# Mutating a nanobody against a bacterial DUF4188 domain-containing protein

Target, the DUF4188 domain-containing protein: MVIPMPPIDPRRMSARIEGDFVVFLIGLRINAWHKPQKWFPALMAMPRMLQELAARPVEETGFLGHNGLNRHCIVQYWRSFDHLESYARAPDRSHFPAWTAFNARMKDSRGDVGIWHETYLVRAGDFEAIYSGMPPYGLGRVAERVPATGSRNAARGRLRTTAPTRD

Starting nanobody (both chains are numbered sequentially, without an antibody scheme): EVQLVESGGGLVQPGGSLRLSCAASGRDFSNLNMGWFRQAPGKGRELVASIRAIFGGAYYPDSVEGRFTISRDNAKRMVYLQMNSLRAEDTAVYYCAAWPAYKTSGEAEYWGQGTQVTVSS

Structure prediction before any mutation:
Amino acid sequence: MVIPMPPIDPRRMSARIEGDFVVFLIGLRINAWHKPQKWFPALMAMPRMLQELAARPVEETGFLGHNGLNRHCIVQYWRSFDHLESYARAPDRSHFPAWTAFNARMKDSRGDVGIWHETYLVRAGDFEAIYSGMPPYGLGRVAERVPATGSRNAARGRLRTTAPTRD
Amino acid sequence: EVQLVESGGGLVQPGGSLRLSCAASGRDFSNLNMGWFRQAPGKGRELVASIRAIFGGAYYPDSVEGRFTISRDNAKRMVYLQMNSLRAEDTAVYYCAAWPAYKTSGEAEYWGQGTQVTVSS
């Protein structure tokens, strides 16, 4: 089965998102390639975990979306750090079986599968994004996509989208 | 800017089925969460179904889970609510609503005019 590619927007597009948000980067490194029983289930769990999050409303999880599947680095967008932390602690694991299984595997890996993550807290307006000839991508999958015209034509103008224009 | 137009409301007997449609016009339909709210006389407006822009995840409160199904067709810019096993307490004006992918249903920004659903024998 061939999965259709999303249509592109040939215009220069920017992103608009109100309020603070969180960018979370997470990835896997396969350290013991000769142990597929260790890394293959962990690798396959990543898309299932994202699907579990996406099946819930933003109100419940604070999960806004992600940039696509890349085992080296998945970029996730979250409403707040508290939402991300609550998911990571999974107080009701019955609702997130893929997360529970993944967490158990990483606990047992003993370095056979490495994991890394970085978390960035973004204050409202402290970002800029541009997309040319792109389908919805990155932050533009979760934020409102707007043409990069007028004050949004240059990167500095996009960084000031939450500040009064007179200042 | 998004305009939403509901259709498909009407009178139906208890246990019957009805399918509501919502046509969306304007930009960026694929980047909007969509939902259905209802408001019975003398009551507040309540969410009965929502579907995420990203990944298509659907949510239902307990009062309608298993009976209502929301779906969307991005190519046609349509949102549907299939209502089965209807009860008298489902009688209400049903509103189509939309909000940006990063927002919650309590922050709905765009609303239709509503369509009446009446369940009575």

All structures and binding effects described here come from computation, not measurement.

## 1. What do R27M and F55E do to the starting nanobody?

Predicted binding stays about the same. In CDR1, R27 only grazes target P147, and methionine finds no lasting contact. In CDR2, F55 packs against target A54 and H66, while glutamate keeps A54, hydrogen-bonds to H66 and forms a salt bridge with target R141. These polar bonds may only offset the lost ring. The starting design remains the baseline.

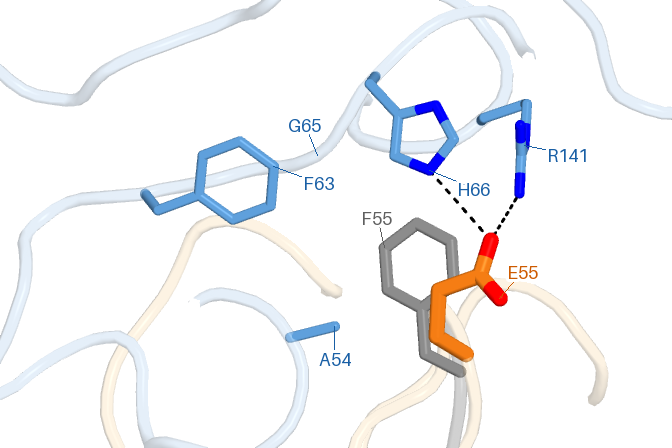
F55E near target A54, H66 and R141, with the old side chain gray, the new one orange and target residues blue. Dashes in these pictures mark polar contacts in a single prediction; the discussion ignores those that don't recur across predictions.

## 2. How do D28S and Y102W fare?

The calculation strongly disfavors them. In the baseline, D28 in CDR1 forms a salt bridge with target R145, and Y102 in CDR3 lies against target I17, E18 and L64, hydrogen-bonding to the E18 backbone. The mutant has no reliable docked position. Either the lost charge or the bulkier ring could be responsible.

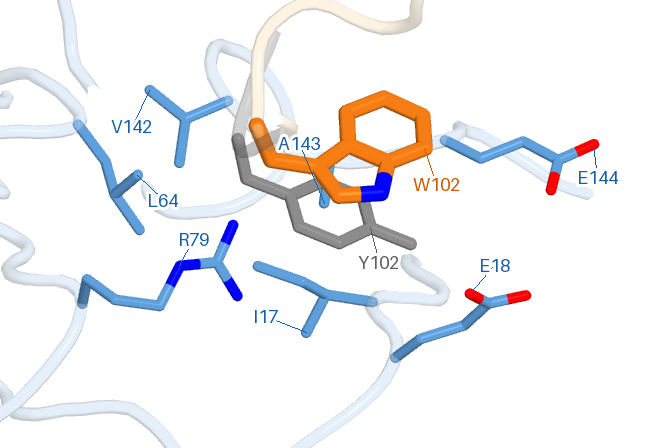
Y102W near target I17, E18 and L64.

## 3. What happens with F55L and P100L?

This mutant is more likely to bind, by the model, and becomes the baseline. L55 keeps phenylalanine's contacts with target A54 and H66 and adds helix residues L50 and Q51. In CDR3, L100 packs against target E144, where proline had no stable partner. Broader packing plausibly helps, though neither leucine can be credited alone.

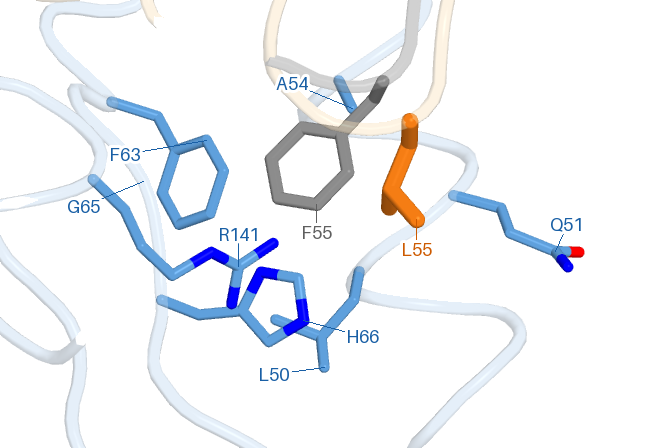
F55L near target L50, Q51, A54 and H66.

## 4. What about Y59R with S105G?

They are predicted to diminish binding sharply, and the model cannot place the mutant with confidence. The mutations remove the CDR2 tyrosine ring resting on target P57 and the CDR3 serine hydroxyl bonded to target E59. Both sides of this loop contact may suffer at once.

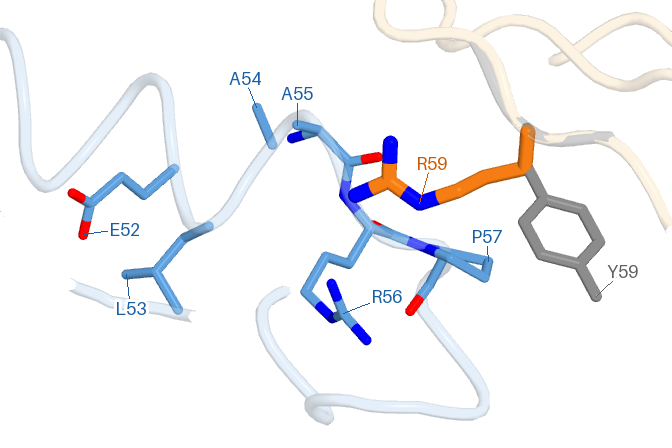
Y59R laid onto the baseline's pose, near target R56 and P57.

## 5. Do A53S and E109K change anything?

The calculation favors the pair, and both are carried forward. In CDR2, S53 brushes target R141, where alanine had no steady contact. Position 109 in CDR3 has no steady contact before or after, so contacts explain little. E109 did lie near target E18 in the starting design, so relief of charge repulsion is one possibility.

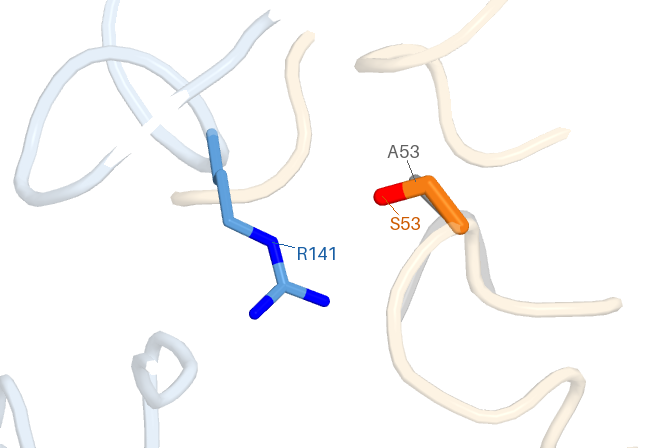
A53S near target R141.

## 6. What follows from I54T and G57D in CDR2?

The mutant is much less likely to bind, by the model. I54 packs against target G65, R141 and V142, but threonine keeps only R141. D57 presses on target A54, which glycine merely grazed, and the binder's L55 loses target L50 and Q51. A more polar residue at 54 and added bulk at 57 may both unsettle the loop.

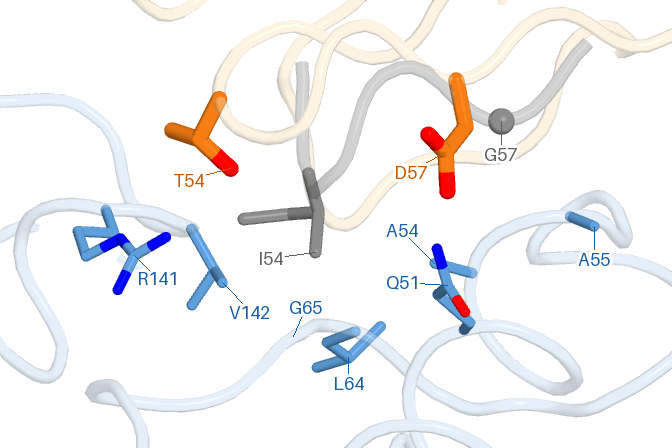
I54T and G57D near target A54, G65, R141 and V142.

## 7. How do L55V and L100Y compare with the leucines?

They are predicted to diminish binding. V55 retains target A54 but loses L50, Q51 and H66. Y100 adds target A143 to its E144 contact, and the binder's N31 and A101 gain hydrogen bonds to the target backbone. Those gains may not make up for valine's shorter reach.

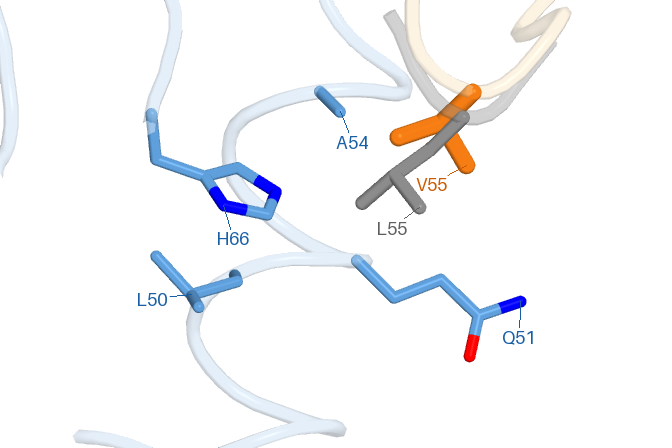
L55V near target L50, Q51, A54 and H66.

## 8. What does Y59Q do by itself?

It is disfavored by the calculation. Glutamine still touches target P57 and adds a hydrogen bond to the backbone of target A55, while the binder's I54 loses target V142. The new bond seems a poor exchange for an aromatic ring against proline.

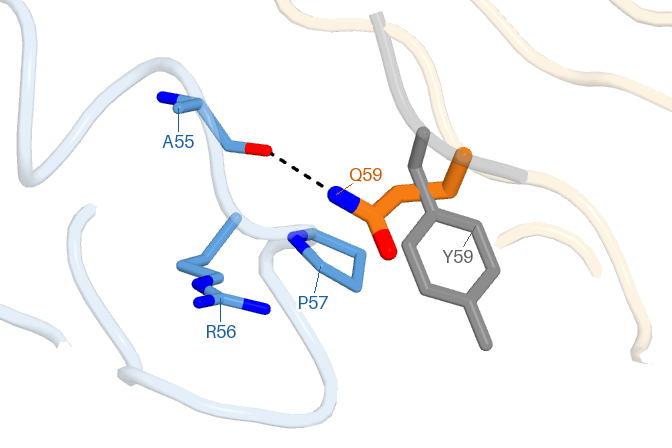
Y59Q near target A55 and P57.

## 9. And Y59L?

This mutant is less likely to bind, by the model. Leucine packs against target P57 just as tyrosine does, so the contacts alone do not explain the drop. Together with Y59Q, it suggests that tyrosine's broad, flat ring matters more than simple hydrophobicity.

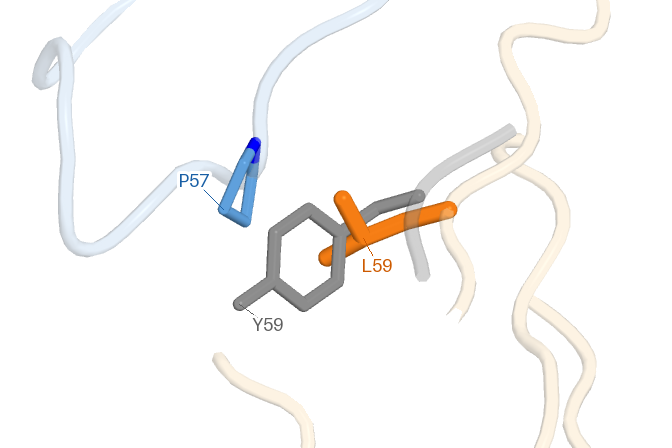
Y59L near target P57.

## 10. What is the effect of S105K?

The calculation shows no clear preference, and the baseline keeps serine. S105 hydrogen-bonds to target E59 through both backbone and side chain. Lysine replaces those bonds with a salt bridge to the same glutamate, apparently an even trade.

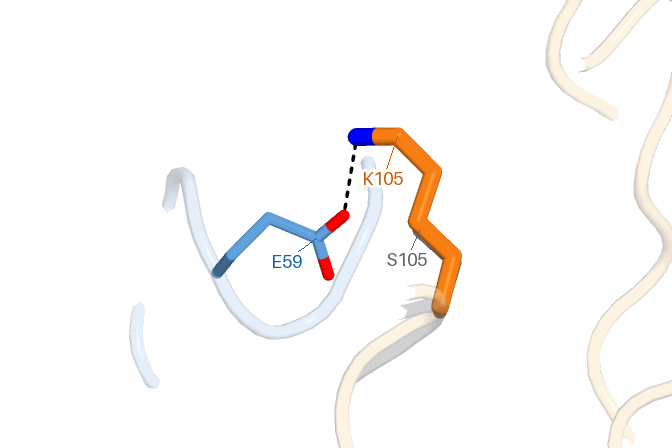
S105K near target E59.

## 11. Where do R27L and R52F lead?

They are predicted to diminish binding greatly, leaving no dependable model of the complex. In the baseline, R27 now forms a salt bridge with target E144. R52 in CDR2 packs against target A54 and hydrogen-bonds to the backbone of target R56, F63 and L64. Neither nonpolar replacement can supply such bonds, which probably explains the decline.

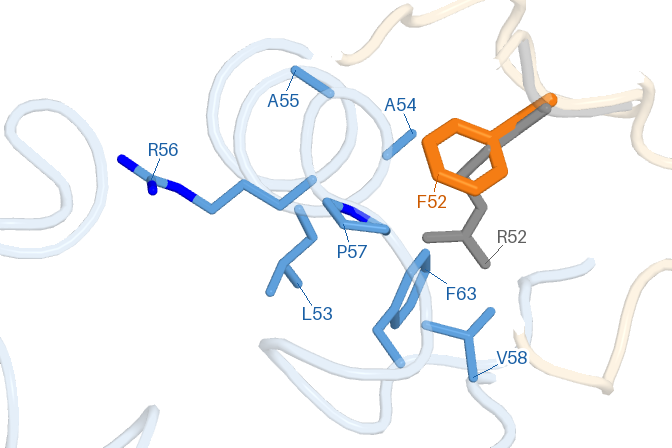
R52F laid onto the baseline's pose, near target A54, R56 and F63.

## 12. How do S30T and N33K in CDR1 turn out?

The calculation disfavors them. S30 hydrogen-bonds to target R145, whereas threonine only grazes target P6. K33 skims target P57 and V58, hardly more than asparagine did. The binder's I54 also loses target G65 and V142, so the cost may extend beyond CDR1.

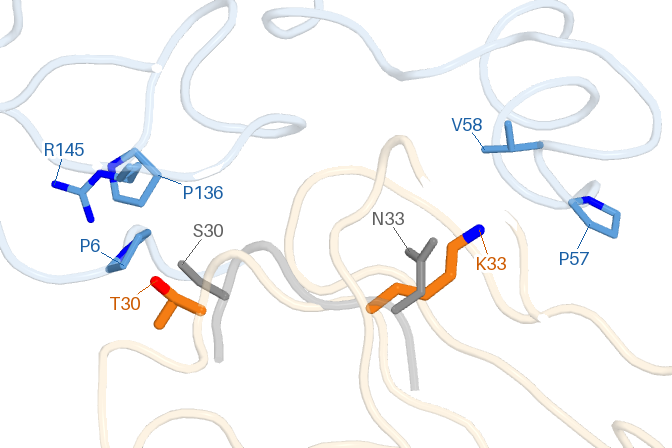
S30T and N33K near target P6, P57, V58 and R145.

## 13. What does S105T bring?

It is predicted to boost binding and joins the baseline. Threonine keeps both of serine's hydrogen bonds to target E59 and also packs against that residue. Its extra methyl group probably adds contact without sacrificing the bonds that lysine gave up.

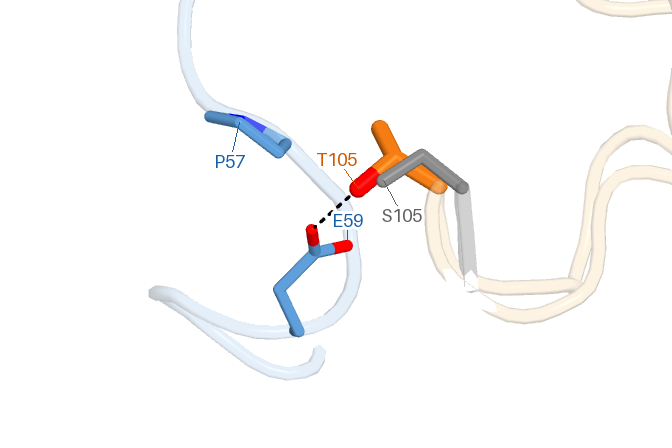
S105T near target P57 and E59.

## 14. What comes of S53D with Y59N?

By the model, the mutant is less likely to bind. D53 only brushes target R141, as serine did, with no salt bridge. N59 keeps target P57 and bonds to the backbone of target A55, but loses tyrosine's current packing on target R56. The binder's I54 also loses target G65 and V142. The pattern resembles Y59Q, although D53 may contribute.

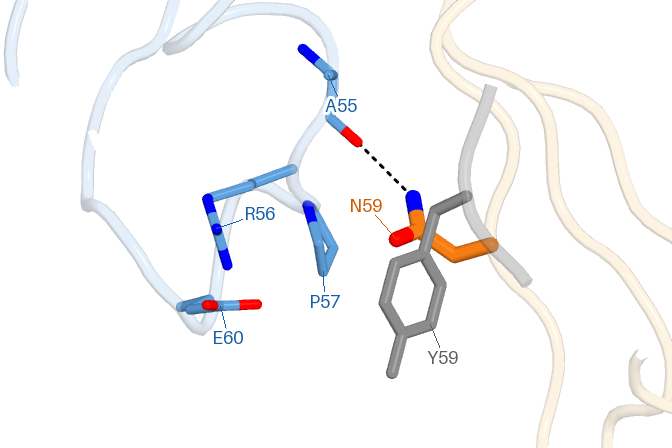
Y59N near target A55, R56 and P57.

## 15. How does the model treat R52T and G57E?

The pair is heavily disfavored, and no trustworthy binding position emerges. Threonine is probably too short to reach the target backbone at R56, F63 and L64 as arginine does. Glutamate also adds bulk and charge where glycine lay close to target A54 and A55.

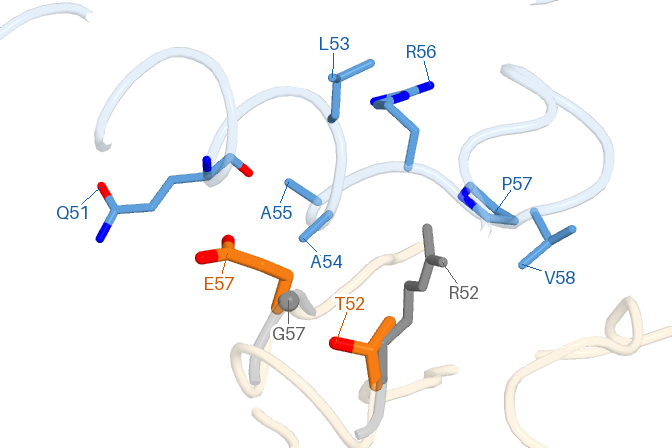
R52T and G57E laid onto the baseline's pose, near target A54, A55 and R56.

## 16. What happens with L55S and G57R?

Predicted binding diminishes steeply. S55 touches target A54 and bonds to its backbone, but gives up leucine's contacts with target L50, Q51 and H66. R57 packs against target A55, which glycine only skimmed. Lost packing, a crowded position 57 or both could be the cause.

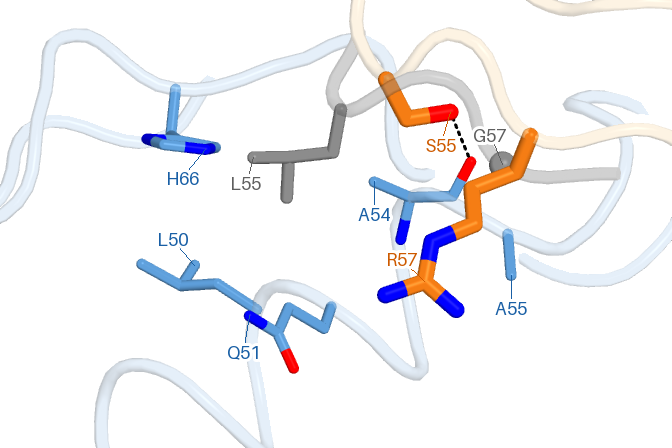
L55S and G57R near target L50, Q51, A54, A55 and H66.

## 17. What does Y102A do?

It makes the nanobody far less likely to bind, by the model. Alanine retains target L64 and V142, including a backbone hydrogen bond to V142, but loses packing on target I17 and A143 and the bond to the E18 backbone. The binder's N31 and I54 also lose target contacts, suggesting that the tyrosine steadies the wider interface.

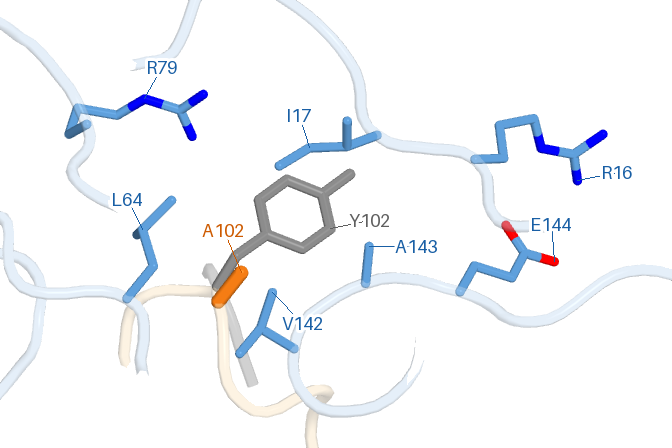
Y102A near target I17, L64, V142 and A143.

## What does this target want from a binder?

The best design carries A53S, F55L, P100L, S105T and E109K. It has a confidently modelled interface and is predicted to bind far better than the start.

Final nanobody: EVQLVESGGGLVQPGGSLRLSCAASGRDFSNLNMGWFRQAPGKGRELVASIRSILGGAYYPDSVEGRFTISRDNAKRMVYLQMNSLRAEDTAVYYCAAWLAYKTTGEAKYWGQGTQVTVSS

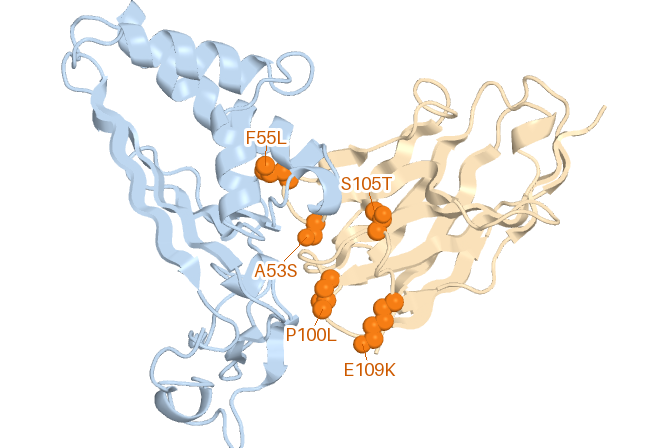
The final complex, with the target pale blue, the binder pale orange and side chains that differ from the start as orange spheres.

The predictions favor tyrosine at binder position 102, spanning target I17, L64, V142 and A143, and at 59, against target R56 and P57. At 105 they favor threonine, which both bonds to and packs against target E59. Single mutations support all three choices.

Evidence from paired mutations points to R52 for bonding to the target backbone, I54 for packing on target G65, R141 and V142, L55 against the helix at target L50 to A54, and L100 against target E144. Around this core, the binder's R27 pairs with target E144, D28 and S30 with target R145, and K103 with target E18, though these links are not tested in isolation.

The calculations argue against replacing either tyrosine or R52, shortening the side chains at 54 and 55, or putting a charged residue in place of G57. In these models, a new hydrogen bond seldom repays lost packing.